# Side-chain changes in a minibinder against Cas2

A helical methionine, flanked by arginines, marked the site addressed on the CRISPR-associated protein Cas2 from Rhizobiaceae. The starting design was a 94-residue minibinder. All structures were predicted, and every shift in binding was calculated from them rather than measured.

Target sequence: MPPFILTFELVKKESAPLYRPLFRDLMRHGAHKYQLSCWLVNVANTAAEVHDYYQRFLLENDRLMVSELTHNHKHERYHKDTDSWIEANPPFR

Starting binder: QLDLDQASSRFSSAADADRIFDEIDRAVDDLAARLRRDSGPRATPAAARLFDAFIDRLERLTGGIERDVILDDYFDDEVRPVVRRLLRARLRRQ

Predicted starting complex, target first:
């Protein structure tokens, strides 16, 4: 199943209690936070399905983008364990 | 709903994950309240004992997965600085 990049911009602080369900659900799915407001998730769904699912945890003016991670990517100075996560959840193409 | 049964989750079931994260929420809220009431913004020895007990509880619940997310995103701006100081102090002791 392909990995997806989730990026969001939250209109309230990430520490606001209303966002705990978002982070809880991401962690429950084995998602990995690789930088501020940016996560990787590996699920057997389309990008549109992942977007529509996580949108329900967000406020009206919160922003969310979901895209498939491919082999054509580059990362430096990301959060610890990002390389290991991608190795365990490799891109399809 | 996402096809979560095929995700790389470490939890046995959705109900088990819910139970664990409910306990995490309670532990976070209890620590935050006790730090505000008993220790204020300082990293006192009493605060260090509360924090160490909290970390031990969190490790039992999760096995250490995503600890940094909880420490960064579950505590508000008033409490998070003292939590981060307590974490740094704990890491120096190891």
């Amino acid at each position: 199943m392909p990995p997806f990049i989730l990026t969001f911009e939250l209109v309230k602080k990430e520490s606001a209690p209303l966002y705990r369900p978002l982070f809880r659900d991401l962690m429950r799915h084995g998602a990995h936070k690789y930088q501020l407001s940016c996560w990787l998730v590996n699920v057997a769904n389309t990008a549109a399905e992942v977007h529509d699912y996580y949108q329900r945890f967000l406020l009206e003016n919160d922003r969310l983008m979901v895209s498939e991670l491919t082999h054509n990517h580059k990362h430096e100075r990301y959060h610890k364990d990002t390389d290991s996560w991608i190795e365990a959840n490799p891109p399809f193409r | 709903q996402l096809d979560l049964d095929q995700a790389s989750s470490r939890f046995s079931s959705a109900a088990d994950a819910d139970r664990i994260f409910d306990e995490i929420d309670r532990a976070v809220d209890d620590l935050a309240a006790r730090l505000r009431r008993d220790s204020g913004p300082r990293a006192t020895p009493a605060a260090a004992r509360l924090f160490d007990a909290f970390i031990d509880r969190l490790e039992r619940l999760t096995g250490g997965i995503e600890r940094d997310v909880i420490l960064d995103d579950y505590f508000d701006d008033e409490v998070r600085p003292v939590v981060r100081r307590l974490l740094r102090a704990r890491l120096r002791r190891q």

Binder helix 1 faced the target's R20, R24 and R28, while helix 3 crossed M27 and reached F23, K33 and W39. The binder's N-terminal loop ran toward target H29, V50, Y53 and Y54. Each round made one change to the incumbent, the best design up to that point.

## Helix 3 and the N-terminal loop

Round 1 changed Y to A at position 74, and predicted binding was greatly reduced. This helix 3 tyrosine had rested against target R20 and M27, with a backbone hydrogen bond to R20. With alanine, the binder could not be placed reliably, suggesting that the large ring helped seat the helix.

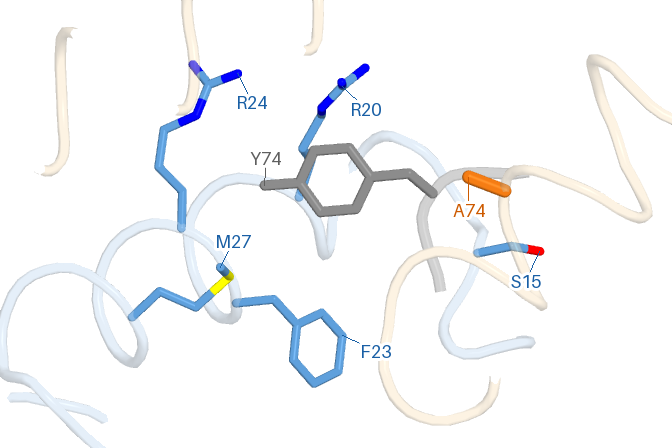
Y to A at position 74, with the old side chain gray, the new one orange, and target S15, R20, F23, R24 and M27 blue. These views use one predicted model apiece and draw its polar contacts as dashes; the text counts only contacts that most of the models share.

Round 2, S to L at position 8, was strongly disfavored by the calculation. The loop serine had only grazed target M1, H29, G30, N42 and N89, yet leucine left the binding mode uncertain. Such light contacts did not explain the loss, although the larger side chain may have lacked room.

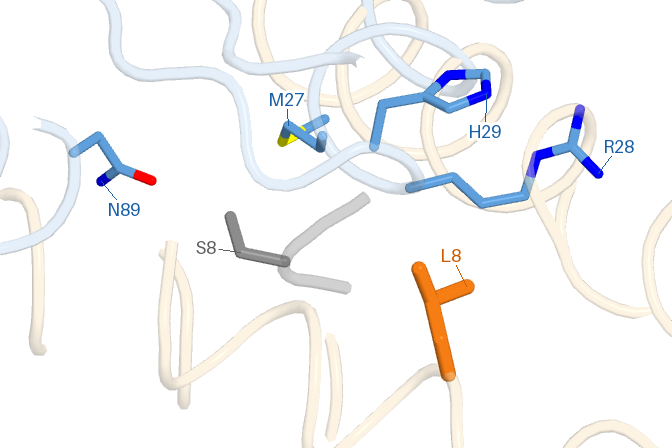
S to L at position 8, overlaid on the earlier pose, with target M27, R28, H29 and N89.

## Helices 1 and 2

In round 3, D to Y at position 25 was predicted to be highly deleterious. The aspartate had formed salt bridges with target R20 and R24, whereas tyrosine lay against R20 and hydrogen-bonded to its backbone. Binder Y74 also lost its hold on R20, and binder F21 its contact with R28. A bulky neutral ring probably both removed useful charge and disturbed its neighbors.

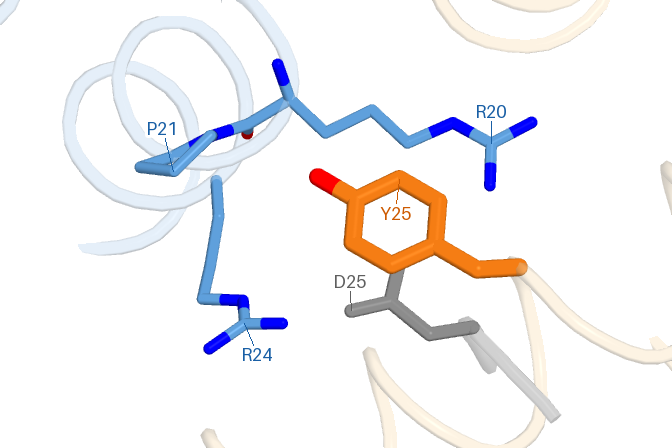
D to Y at position 25, with target R20, P21 and R24.

Round 4 changed I to V at position 55, leaving predicted binding essentially unchanged. Neither residue made a persistent target contact from helix 2, which may be why the smaller side chain was tolerated. The change was not kept.

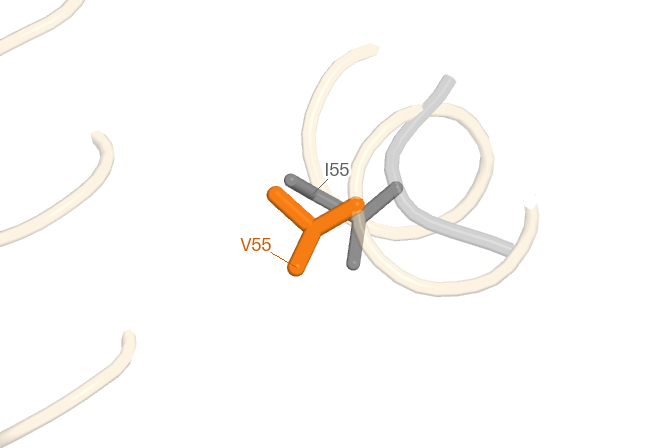
I to V at position 55, with no target residue near enough to draw.

## Around target M27

In round 5, I to N at position 70 was expected to give a much weaker binder. The isoleucine had only brushed target M27, but the variant had no dependable predicted placement. Isoleucine may have supported the binder's own hydrophobic packing, a role for which a polar amide is poorly suited.

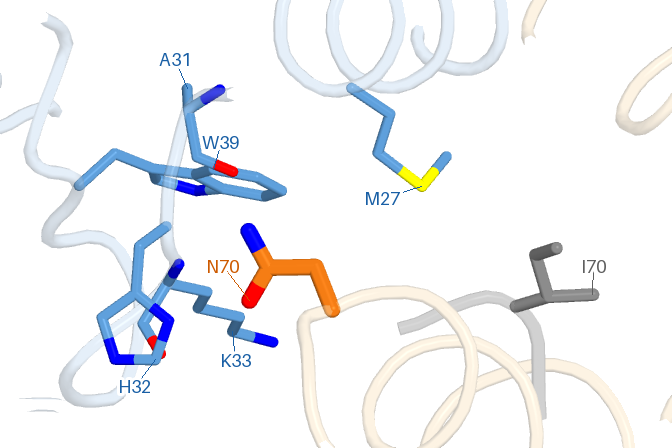
I to N at position 70, overlaid on the earlier pose, with target M27, A31, H32, K33 and W39.

Round 6, F to N at position 21, sharply reduced predicted binding. The phenylalanine had lain across target R24, M27 and R28, and without it no convincing complex emerged. An aromatic ring can cover methionine and the aliphatic stems of arginines, which the small, polar asparagine presumably could not do.

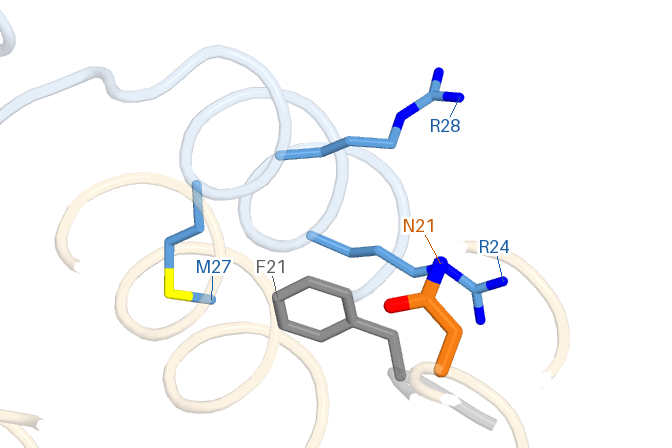
F to N at position 21, overlaid on the earlier pose, with target R24, M27 and R28.

Round 7 changed E to R at position 66 and was heavily disfavored by the calculation. The glutamate had contacted target M27, while the arginine variant could not be positioned with confidence. E66 had formed no salt bridge with the target, so its contacts offered no clear reason. The starting design remained the incumbent.

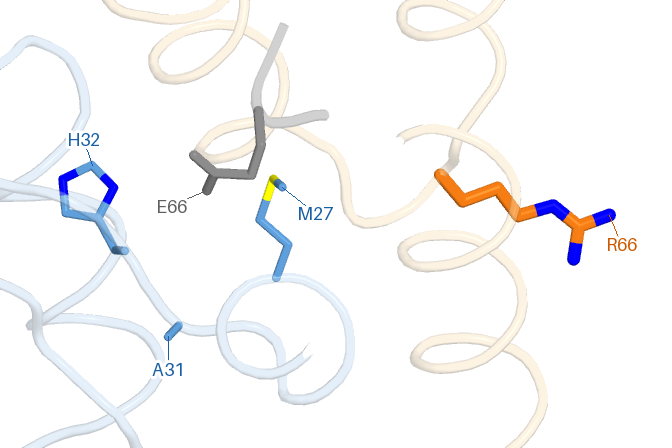
E to R at position 66, overlaid on the earlier pose, with target M27, A31 and H32.

## The loop beside target H29

In round 8, L to N at position 4 was predicted to be beneficial. Leucine had leaned on target H29, whereas asparagine hydrogen-bonded to the backbone of target N42. Binder L2 exchanged its contact with N45 for H29 and V43, binder Y74 reached F23, and binder F21 lost R28. A polar anchor may have settled the loop into a better fit. This variant became the incumbent.

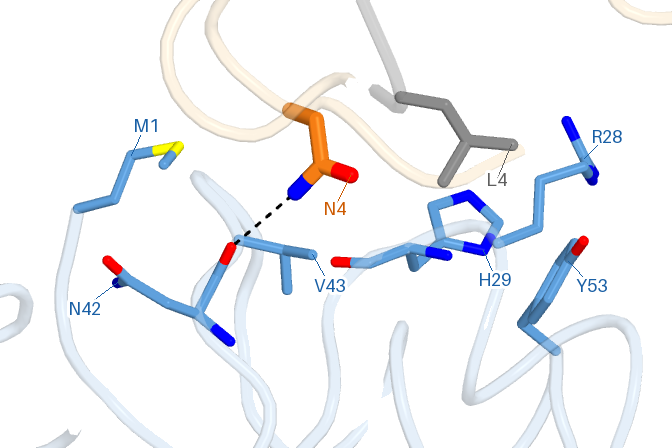
L to N at position 4, with target M1, R28, H29, N42, V43 and Y53.

## Helix 3 near target M27 and K33

Round 9 repeated E to R at position 66, now alongside N4, and predicted binding was reduced. This time a complex was obtained, in which arginine kept the contact with target M27 and added a hydrogen bond to its backbone. Binder Y74, however, lost target F23. Both backgrounds thus favored glutamate, perhaps because a positive charge suited this arginine-rich surface poorly.

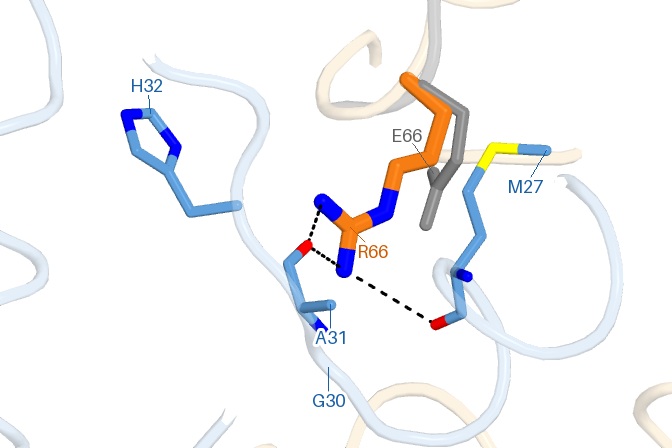
E to R at position 66, with target M27, G30, A31 and H32.

Round 10, V to T at position 69, was expected to yield a weaker binder. Valine had nestled among target M27, K33 and W39, and threonine retained only M27 and W39. Since the two are similar in shape, the likely cost was a hydroxyl in place of a methyl group at a largely nonpolar contact.

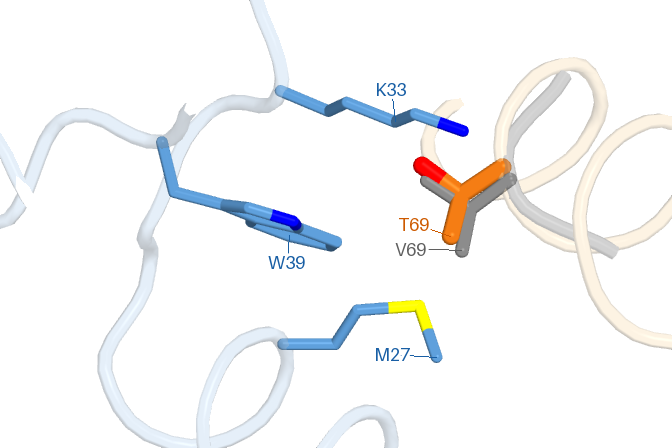
V to T at position 69, with target M27, K33 and W39.

## Helix 1 along the target's arginines

Round 11 changed D to E at position 25, and predicted binding was improved. Aspartate had formed salt bridges with target R20 and R24. Glutamate kept the bridge to R24 and still lay against R20, but no longer paired with its charge. Binder D77 also lost its close packing with target K13. These contacts did not explain the gain, though the longer acid may have reached R24 more comfortably. E25 was carried forward with N4.

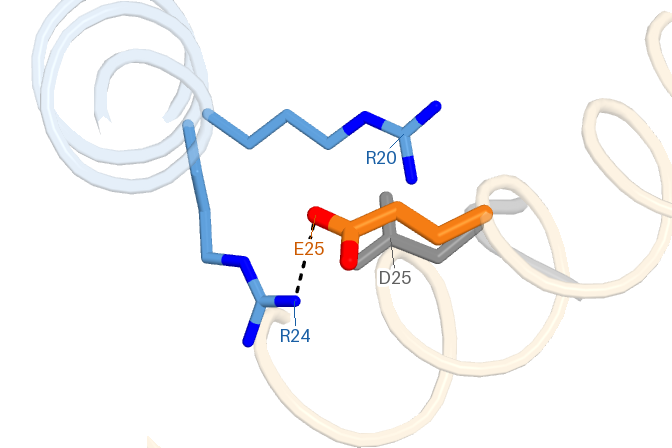
D to E at position 25, with target R20 and R24.

In round 12, F to W at position 21 was strongly disfavored by the calculation. Tryptophan met target R24 and M27 just as phenylalanine had, but binder A17 lost R28, while binder D77 regained its packing with K13. The larger ring may have pushed the start of helix 1 away. Together with the asparagine result, this suggested a need for a nonpolar side chain of limited size.

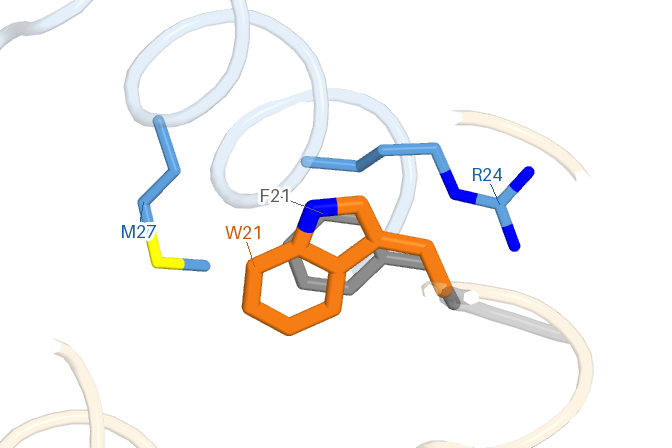
F to W at position 21, with target R24 and M27.

Round 13, D to Y at position 29, was predicted to be severely deleterious. The salt bridge to target R20 disappeared, and tyrosine found no lasting partner. Binder D5 and Y74 lost target M1 and F23, respectively, while binder A7 and D77 gained packing with H29 and K13. The acid may have mattered especially because position 25 no longer paired with the charge of R20.

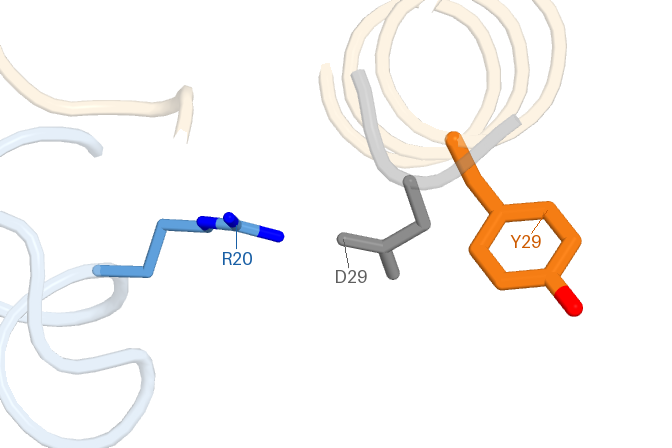
D to Y at position 29, with target R20.

Round 14 changed A to K at position 17, and a far weaker binder was expected. Alanine had sat against target R28, whereas lysine gave no trustworthy arrangement of the two proteins. Crowding and repulsion from the arginine were both plausible causes.

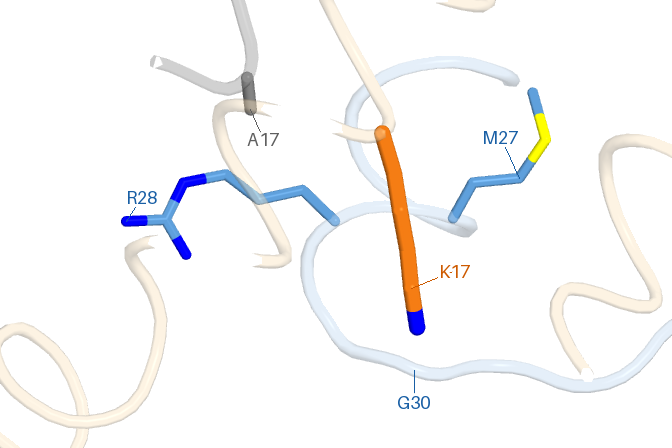
A to K at position 17, overlaid on the earlier pose, with target M27, R28 and G30.

## Helix 3 near target F23

In round 15, Y to L at position 74 greatly reduced predicted binding. The incumbent's tyrosine spanned target R20, F23 and M27, but leucine made only glancing contact with R20. Renewed packing of binder D77 with target K13 did not compensate. Hydrophobic character alone appeared insufficient here.

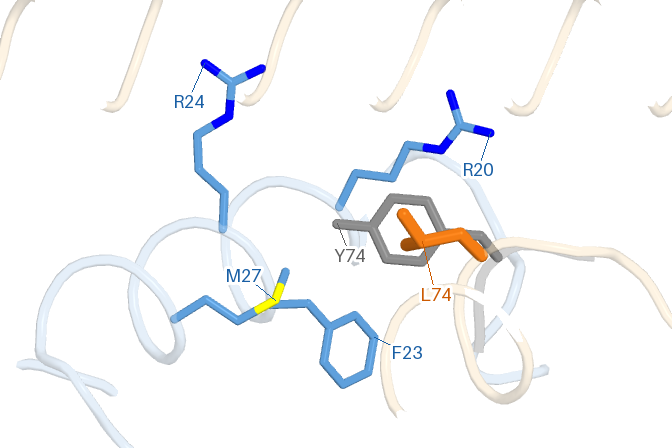
Y to L at position 74, with target R20, F23, R24 and M27.

Round 16, Y to M at position 74, was also predicted to be highly deleterious. Methionine contacted target R20 and made a backbone hydrogen bond to it, and binder D77 again closed on K13, but the contacts with F23 and M27 were lost. Alanine, leucine and methionine together implied that spanning this patch took the breadth of a ring.

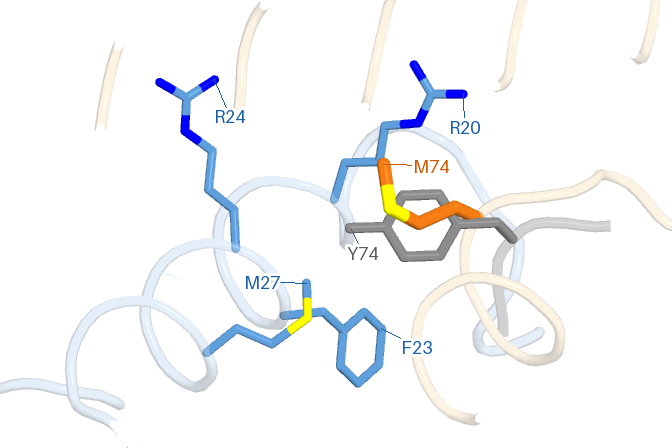
Y to M at position 74, with target R20, F23, R24 and M27.

Round 17 changed D to N at position 73 and was favored by the calculation. Aspartate had formed a salt bridge with target K33 and a backbone-to-backbone hydrogen bond with S15, but sat close to the like-charged E14. Asparagine gave up those interactions, hydrogen-bonded to both E14 and K33, and preserved the contact with F23. Relief of repulsion probably outweighed the lost salt bridge. N73 joined the incumbent.

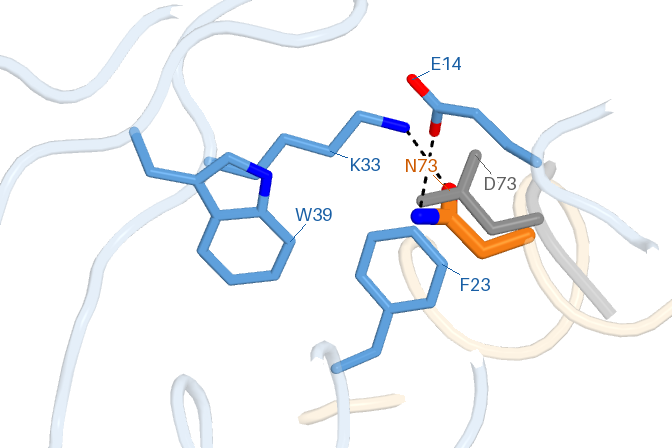
D to N at position 73, with target E14, F23, K33 and W39.

## Helix 1 at target R24

In round 18, D to N at position 18 was predicted to be neutral. A salt bridge with target R24 became a hydrogen bond. Binder D22 and E25 also paired with that arginine, which may have made this charge dispensable. The incumbent retained D18.

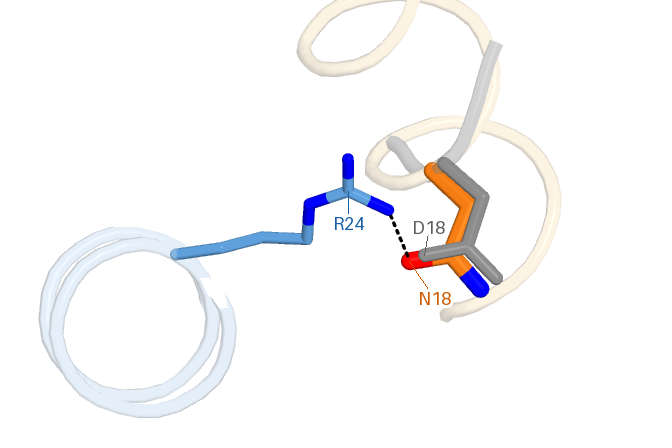
D to N at position 18, with target R24.

## The whole interface

The best design came from round 17 and combined L to N at position 4, D to E at position 25 and D to N at position 73. It was expected to be a much stronger binder than the start, and its interface was predicted with confidence. In this complex, binder N4 lay against target H29 and hydrogen-bonded to that residue's backbone rather than to N42.

Final binder: QLDNDQASSRFSSAADADRIFDEIERAVDDLAARLRRDSGPRATPAAARLFDAFIDRLERLTGGIERDVILDNYFDDEVRPVVRRLLRARLRRQ

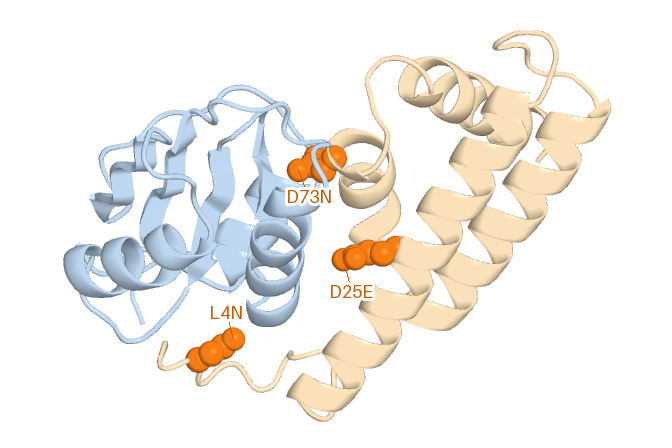
The final complex, with the target pale blue, the binder pale orange and the side chains that differ from the start as orange spheres.

Overall, the predictions favored close nonpolar cover for target M27, F23 and W39, supplied by binder F21, V69 and Y74, with I70 alongside. Around this center they favored acids facing the target's arginines, notably glutamate at 25 for R24 and aspartate at 29 for R20, while an amide sufficed at 18. Asparagine was preferred at 73, between the opposite charges of target E14 and K33, and at 4, within reach of the target backbone.

The calculation argued against polar replacements at binder positions 21, 69 and 70, nonaromatic residues at 74, and added bulk at 8 and 21. It likewise disfavored tyrosine in place of the acids at 25 and 29, and positively charged side chains at 17 and 66.